Client: My target is a FeoA family protein from Thermodesulfobacteriota: MTTNINLSNVCVGRSYCILGYELETSEYAQKLRKMGFVEGTPIELAPIKISDPMIFQIRGSRVALRKIEAKQIKVGEL

My starting antibody Fv, numbered sequentially along each chain, is: VH: QVKLVQSGAEVKKPGASVKVSCKASGYTSTDVIIAWVRQAPGQGLEWIGEIIPVVGFTNYAQKFQGRATMTADTSTSTVYMELSSLRSEDTAVYYCARHDDSDDGMAVWGQGTTVTVSS VL: DIQMTQSPSSLSASVGDRVTITCQASQDVINLVNWYQQKPGKAPKLLIYYADNLESGVPSRFSGSGSGTDYTFTISSLQPEDIATYYCQQFLLMRTTFGGGTKVEIK

Backbone model:
Amino acid sequence: MTTNINLSNVCVGRSYCILGYELETSEYAQKLRKMGFVEGTPIELAPIKISDPMIFQIRGSRVALRKIEAKQIKVGEL
Amino acid sequence: QVKLVQSGAEVKKPGASVKVSCKASGYTSTDVIIAWVRQAPGQGLEWIGEIIPVVGFTNYAQKFQGRATMTADTSTSTVYMELSSLRSEDTAVYYCARHDDSDDGMAVWGQGTTVTVSS
Amino acid sequence: DIQMTQSPSSLSASVGDRVTITCQASQDVINLVNWYQQKPGKAPKLLIYYADNLESGVPSRFSGSGSGTDYTFTISSLQPEDIATYYCQQFLLMRTTFGGGTKVEIK
């Protein structure tokens, strides 16, 4: 399975899961984990014509992230 | 070239609501972010929140949650910000601003709308 | 919300001087920092985005740098038209906080 992509490179219509962060000890990573972006959590790109920010479906909610933020989040395709 | 044109000055009493409009003209895209920022006399800039009109996504500063409401009419390229339960400290110039896709900053600003709250 | 502590609150310098303004974020904002110029009676103008990128049409004497919690805005050679108040902005997770502003005057 592909394991070296980040959330900014995901495609509509595919399912992914959180694998980790570029800097695991960063305050950004800690903040995202508190929001529920925990390793193993499913995430999908919303099918919307916005290039930046990106809108994701995660844990039953929609969350908007800038592409530069999404680049910090490692994912794997399910 | 995109311009943001805001509605005119408002004078309100404490407890009232105000609704400020922000209309985009020129080339416009539905995939933008419109932010609202205010500035009280002699004070700094204060972010109120933002709206992504194409999806109706809103995000408010904690201070304004429950008092500020942002809406959009995409058919007229107009965004509205309504602030309820006004107090004297809400007296400020209210700006709308648009994020440019290429630079992620507030590159285009409206001219400002002065809201005065007095008894 | 993330606090942005901007310093100094005001400064005076001579034409040609190097001017430095700092902002410290209460947590790492991963370079999600912009800088704005506001002249009296006008809306703010974007100068620098993503910490160190110069907005189109902005003179090259303006620059930004920094990382983590510490960000710096520099005017390499102050000009008379640079009299203004300058603001930093962080926007981590789409939630903006501005610094308190720095009023720049000419001696």
């Amino acid at each position: 399975m592909t394991t070296n992509i980040n959330l900014s490179n995901v495609c509509v219509g595919r399912s992914y899961c959180i694998l980790g962060y570029e800097l695991e000890t960063s305050e950004y990573a800690q903040k995202l984990r508190k929001m529920g972006f925990v390793e193993g959590t499913p995430i999908e790109l919303a099918p919307i014509k916005i290039s930046d920010p990106m809108i994701f479906q995660i844990r039953g909610s929609r969350v908007a992230l800038r592409k530069i933020e999404a680049k910090q989040i490692k994912v794997g395709e399910l | 070239q995109v311009k943001l044109v805001q509605s005119g000055a408002e004078v309100k009493k404490p407890g009232a609501s105000v609704k400020v409009s922000c209309k985009a003209s020129g080339y416009t895209s539905t995939d933008v972010i419109i932010a609202w920022v205010r500035q009280a006399p002699g004070q700094g800039l204060e972010w109120i929140g933002e709206i992504i009109p194409v999806v109706g996504f809103t995000n408010y500063a904690q201070k304004f949650q429950g008092r500020a409401t942002m809406t959009a009419d995409t058919s007229t390229s107009t965004v509205y910000m309504e602030l309820s339960s006004l107090r004297s400290e809400d007296t400020a110039v209210y700006y709308c601003a648009r994020h440019d896709d290429s630079d992620d900053g507030m590159a285009v600003w409206g001219q400002g709308t002065t809201v005065t709250v007095s008894s | 919300d993330i606090q942005m502590t901007q310093s100094p609150s005001s400064l005076s310098a001579s034409v040609g001087d190097r001017v430095t303004i700092t902002c410290q974020a209460s947590q790492d904002v991963i370079n999600l920092v912009n800088w704005y110029q506001q002249k009296p009676g006008k809306a703010p103008k974007l100068l620098i985005y993503y910490a160190d990128n110069l907005e189109s049409g902005v003179p090259s004497r303006f620059s930004g740098s920094g990382s983590g919690t510490d960000y710096t805005f520099t005017i390499s050679s102050l000009q008379p038209e640079d009299i203004a108040t300058y603001y930093c902005q962080q926007f981590l997770l789409m939630r903006t906080t501005f610094g308190g502003g720095t009023k720049v005057e000419i001696k």

Where does it sit?

Consultant: Across the target's helical residues Glu27, Tyr28, Lys31, Ile68 and Glu69, which meet the light chain, and a loop and strands around Ile50, Pro53, Ile55 and Arg62, which mostly meet the heavy chain. All structures and binding outcomes here are computed, not measured.

Client: Light Leu32 rests on target Ile68 and Glu69, and light Leu92 on Tyr28. Are L32A and L92P together a help, a hindrance, or neither?

Consultant: A large predicted hindrance, with no dependable binding pose. Alanine probably leaves a gap, and proline may distort CDR-L3.

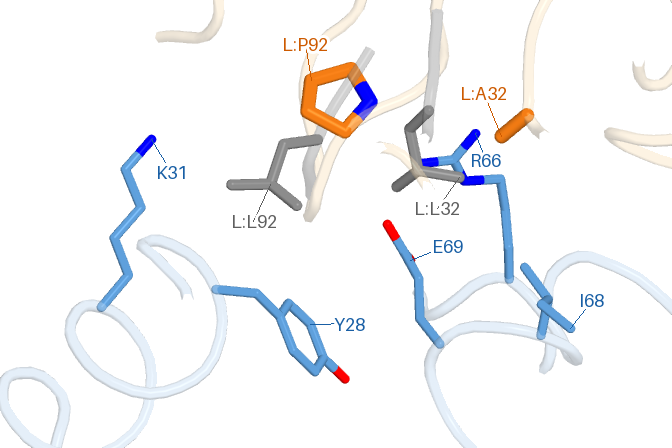
Light L92P and L32A near target Tyr28, Ile68 and Glu69, with old side chains gray, new ones orange and target residues blue. Throughout, dashed lines are the polar contacts of just the one model drawn; the discussion ignores those that don't recur across predictions.

Client: Heavy Asp31 touches target Ile50. Light Leu93 lies against Tyr28 and Lys31, its backbone hydrogen-bonded to Glu69. Do heavy D31Y and light L93S improve or spoil binding?

Consultant: They spoil it badly in the prediction, leaving the placement uncertain. Serine may lack leucine's nonpolar reach, though the tyrosine could also be responsible.

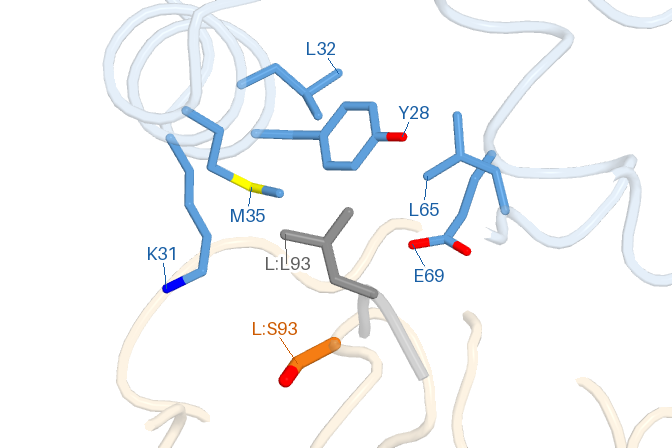
Light L93S, laid onto the earlier pose, near target Tyr28, Lys31 and Glu69.

Client: Light Ala51 has no steady target contact, while light Leu92 touches Tyr28. Do A51T and L92Y make the binder stickier?

Consultant: No, less sticky by prediction. No reliable pose emerges, so crowding by the larger tyrosine is only a guess.

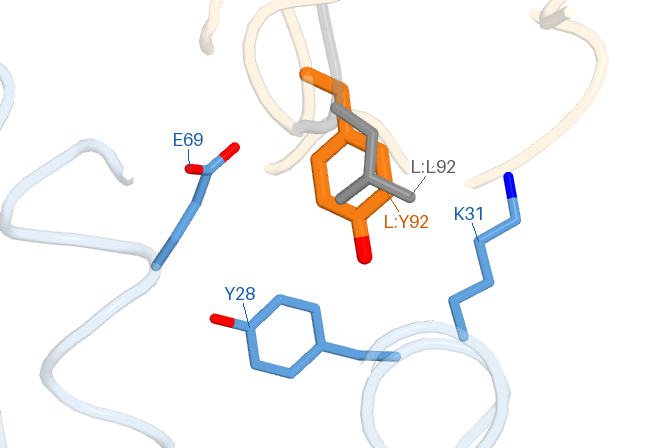
Light L92Y near target Tyr28, Lys31 and Glu69.

Client: Heavy Ile33 meets target Pro53, and light Met94 meets Pro53, Ala64 and Arg66. Should heavy I33M and light M94F go into affinity maturation?

Consultant: No; they are expected to undermine binding, and the pose is unresolved. A rigid ring may fit less well than flexible methionine, but both substitutions alter the packing around Pro53.

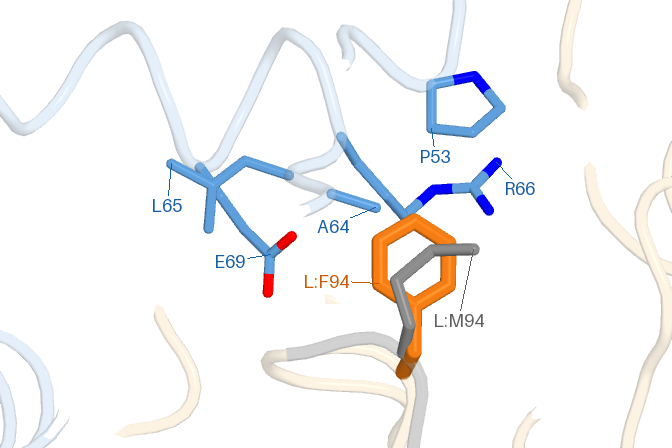
Light M94F near target Pro53, Ala64 and Arg66.

Client: Light Ile30 leans on target Glu69, and light Tyr50 grazes Asp52 and Arg66. Your verdict on I30P with Y50R?

Consultant: A predicted hindrance, again without a trustworthy pose. Proline could strain CDR-L1, or the arginine could repel target Arg66.

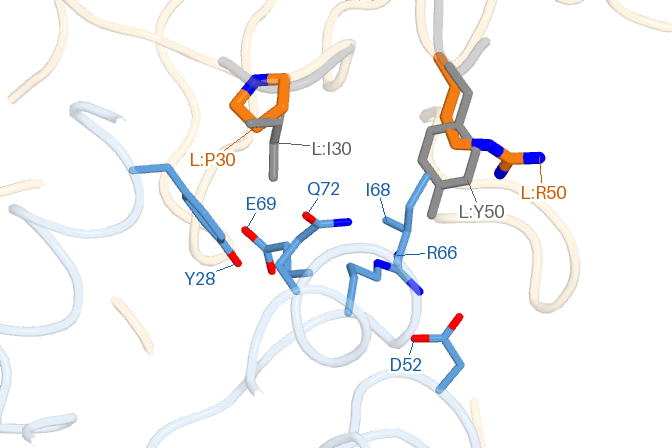
Light I30P and Y50R near target Asp52, Arg66 and Glu69.

Client: Light Gln27 touches target Glu27, and light Ile30 touches Glu69. Does Q27F with I30R tend to improve binding or spoil it?

Consultant: It greatly improves predicted binding and becomes the incumbent, the design to beat. Light Phe27 spreads over target Glu27, Tyr28 and Lys31. Light Arg30 lies along Tyr28 and hydrogen-bonds to Gln72, while light Leu93 adds packing on Glu69. Broader coverage of the helices probably explains the pair's gain.

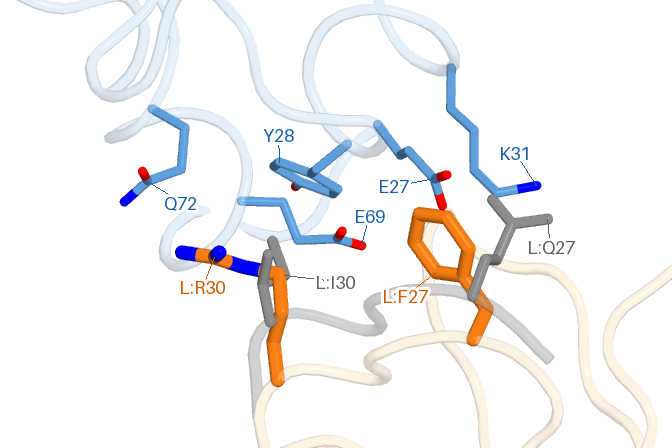
Light Q27F and I30R near target Glu27, Tyr28, Lys31 and Gln72.

Client: Heavy Ile33 sits on target Pro53, and light Arg30 engages Tyr28 and Gln72. Is the incumbent stickier with heavy I33V and light R30F?

Consultant: No, far less sticky in the model, with no convincing pose. Phenylalanine cannot supply the hydrogen bond to Gln72, and valine may fall short of Pro53.

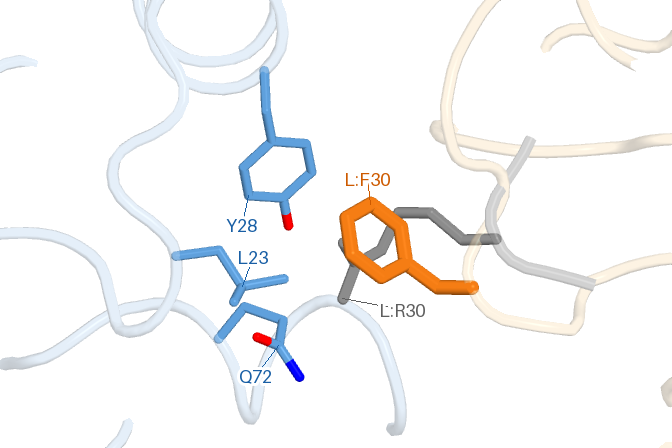
Light R30F near target Tyr28 and Gln72.

Client: Heavy Gly56 has no regular contact. Light Leu93 nestles among target Tyr28, Lys31, Met35 and Glu69. Should heavy G56Y and light L93G go forward?

Consultant: No; predicted binding falls sharply. Heavy Tyr56 makes a backbone hydrogen bond to target Arg62, but light Gly93 loses steady contact. The pose shifts, and hydrogen bonds to Arg66 and Gln72 disappear. Removing the leucine plausibly removes an anchor.

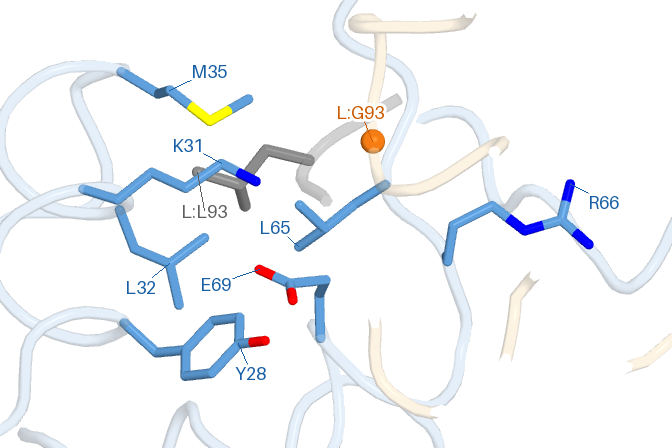
Light L93G near target Tyr28, Lys31, Met35 and Glu69.

Client: Heavy Asp101 hydrogen-bonds to target Ser51 and touches Asp52. Light Phe27 covers Glu27, Tyr28 and Lys31. Do heavy D101N and light F27Q help or hinder?

Consultant: They hinder greatly, as modelled. Heavy Asn101 disengages, and light Gln27 keeps only Lys31. Heavy Asp31 picks up hydrogen bonds to Ser51, apparently too little to offset those losses.

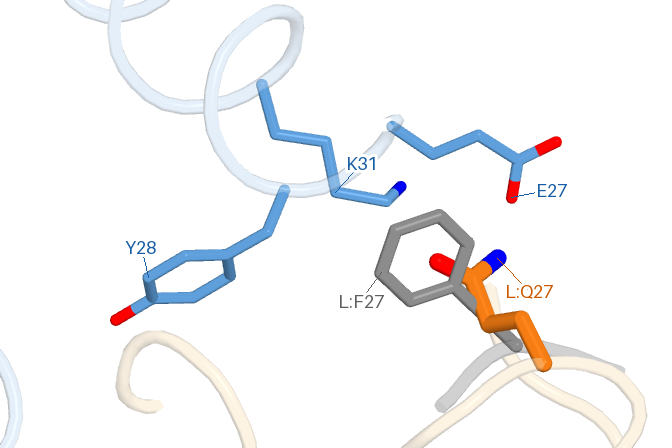
Light F27Q near target Glu27, Tyr28 and Lys31.

Client: Heavy Val55 touches target Ile48, and heavy Phe57 lies over Arg62, Val63 and Ala64. Do V55I and F57W improve or spoil binding?

Consultant: They improve predicted binding, making this variant the incumbent. Heavy Ile55 reaches target Ile48, Ile55 and Arg62, with a backbone hydrogen bond to Arg62. Heavy Trp57 covers Arg62 and Ala64 and hydrogen-bonds to the Arg62 backbone. Extra nonpolar bulk and a ring that can donate a hydrogen bond seem to suit these strands.

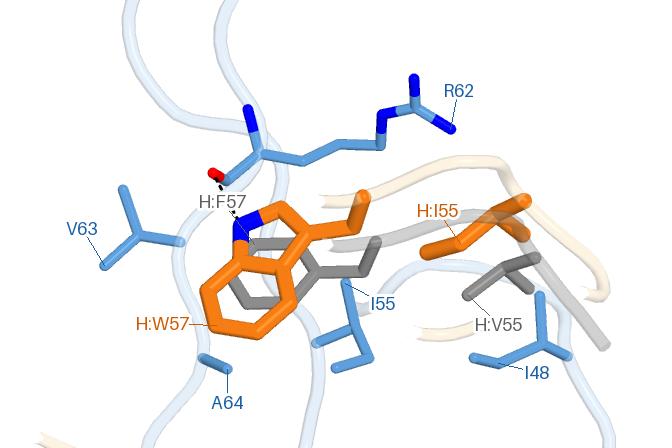
Heavy F57W and V55I near target Ile48, Ile55, Arg62 and Ala64.

Client: Light Arg30 holds target Tyr28 and Gln72; light Leu93 contacts Tyr28, Lys31, Met35 and Glu69. Do R30I and L93F make it stickier?

Consultant: No, much less sticky by prediction. Light Phe93 additionally reaches target Leu32 and Leu65, but light Ile30 only brushes the surface and loses the Gln72 bond. That loss may outweigh the added packing, or the ring may be too bulky.

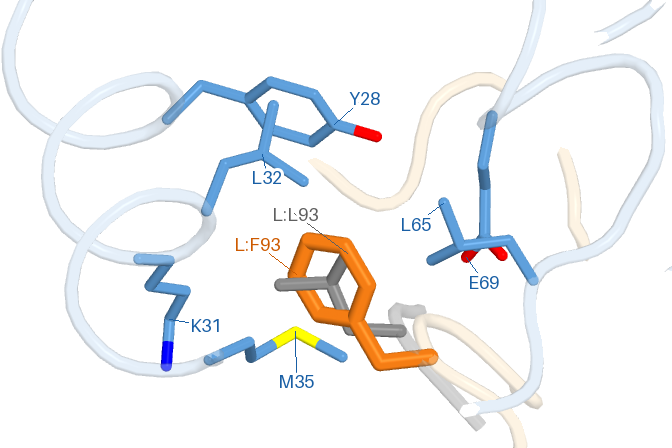
Light L93F near target Tyr28, Leu32, Met35 and Leu65.

Client: Heavy Asp104 sits near target Asp52, a like charge, and light Phe27 rests on Glu27, Tyr28 and Lys31. Should heavy D104E and light F27Q enter maturation?

Consultant: No; they are expected to weaken binding. Heavy Glu104 stays negative and just grazes target Arg66, while light Gln27 skims Glu27 and Lys31. Losing the ring's broad contact is a likely contributor.

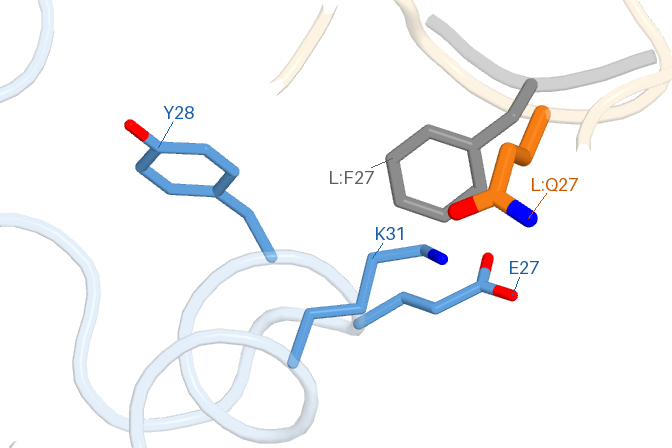
Light F27Q beside target Glu27, Tyr28 and Lys31.

Client: Heavy Asp31 touches target Ile50, and heavy Asp104 is still near Asp52. Your verdict on D31E with D104P?

Consultant: A predicted help, and the new incumbent. The longer heavy Glu31 lies against target Lys49 and Ile50 and hydrogen-bonds to the Lys49 backbone. Heavy Pro104 and light Phe91 now meet Arg66, though heavy His99 loses its hydrogen bond there. Added reach and relief of charge repulsion may both contribute.

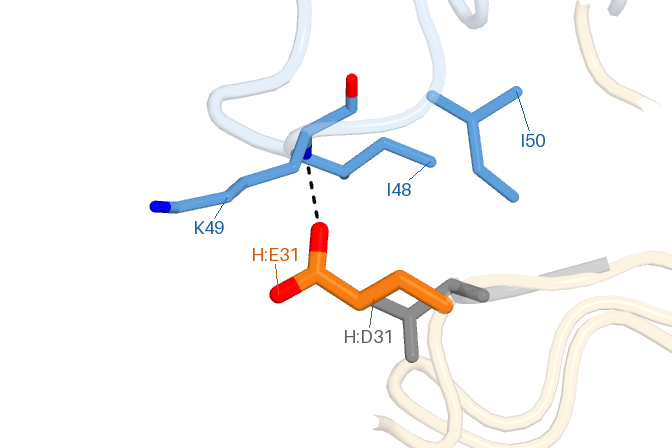
Heavy D31E near target Ile48, Lys49 and Ile50.

Client: Light Phe27 now touches target Glu27 and Lys31, and light Leu93 keeps its place among Tyr28, Lys31, Met35 and Glu69. Do F27H and L93R improve or spoil binding?

Consultant: They spoil it severely in the model. Light His27 makes no lasting contact, light Arg93 retains only Tyr28, and light Arg30 stops packing on Tyr28 and Gln72. A positive charge probably sits poorly beside target Lys31 and Met35.

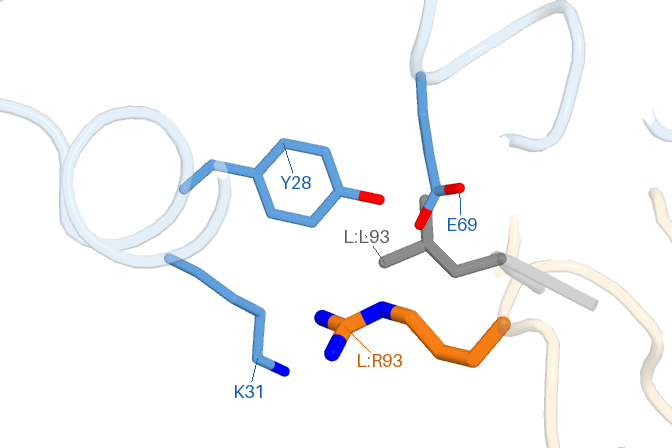
Light L93R near target Tyr28, Lys31 and Glu69, with the old binder laid onto the new pose.

Client: Heavy Trp57 covers target Arg62 and Ala64, bonding to the Arg62 backbone. Light Arg30 engages Tyr28 and Gln72. Is it stickier with heavy W57Y and light R30D?

Consultant: No, predicted to be far less sticky. Heavy Tyr57 keeps the packing without the hydrogen bond, and heavy Glu31 loses its bond to Lys49. Light Asp30 drops out of contact, perhaps because it is short and negative near target Glu69.

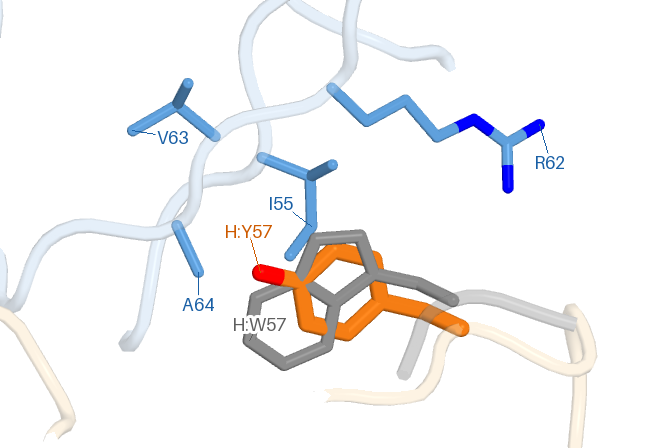
Heavy W57Y near target Arg62, Val63 and Ala64.

Client: Heavy Glu31 contacts target Lys49 and Ile50, and light Arg30 contacts Tyr28 and Gln72. Should heavy E31D and light R30M go into maturation?

Consultant: No; modelled binding declines. Heavy Asp31 keeps only Ile50, and light Met30 packs like the arginine without its hydrogen bond. New CDR-H3 hydrogen bonds to target Asp52 and Arg66 apparently do not compensate for the two lost at these positions.

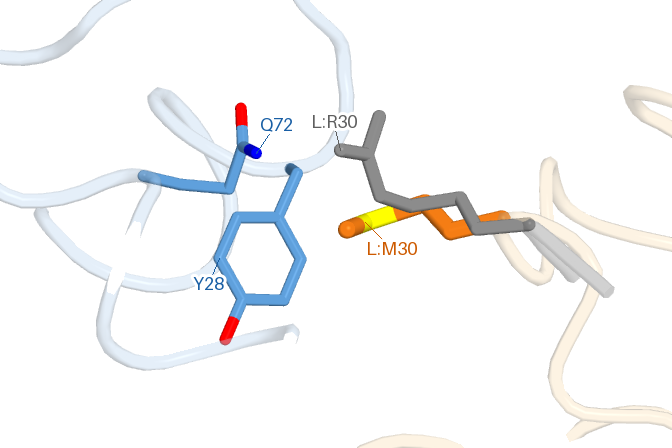
Light R30M near target Tyr28 and Gln72.

Client: Which design comes out best overall?

Consultant: The incumbent, carrying light Q27F and I30R and heavy D31E, V55I, F57W and D104P. It is predicted to bind far better than the start, with a confidently modelled interface. Its sequence is: VH: QVKLVQSGAEVKKPGASVKVSCKASGYTSTEVIIAWVRQAPGQGLEWIGEIIPVIGWTNYAQKFQGRATMTADTSTSTVYMELSSLRSEDTAVYYCARHDDSDPGMAVWGQGTTVTVSS VL: DIQMTQSPSSLSASVGDRVTITCQASFDVRNLVNWYQQKPGKAPKLLIYYADNLESGVPSRFSGSGSGTDYTFTISSLQPEDIATYYCQQFLLMRTTFGGGTKVEIK

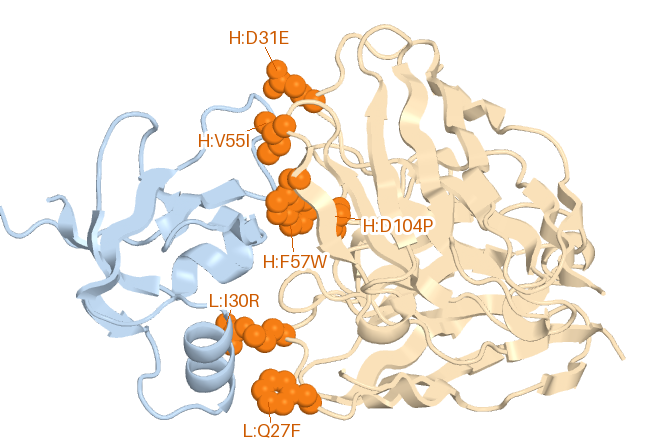
The whole final complex, with the target pale blue, the binder pale orange and side chains differing from the start as orange spheres.

Client: What does this target want from a binder?

Consultant: Every variant changes two residues, so individual preferences are inferences. Against the target's helices, the predictions favor a nonpolar ring at light 27, leucine at light 93, and arginine at light 30, long enough to cover Tyr28 and hydrogen-bond to Gln72. Light Leu32, Leu92 and Met94 complete the packing.

Along the target's strands and loop, they favor isoleucine at heavy 33 and 55, tryptophan at heavy 57 for the Arg62 backbone, glutamate at heavy 31 for the Lys49 backbone, aspartate at heavy 101 for Ser51, and uncharged proline at heavy 104 against Arg66.

They lean against small or charged residues at light 93, giving up the ring at light 27 or the arginine at light 30, and an acid at heavy 104 near target Asp52. Added contacts alone are no guide when a variant sacrifices these.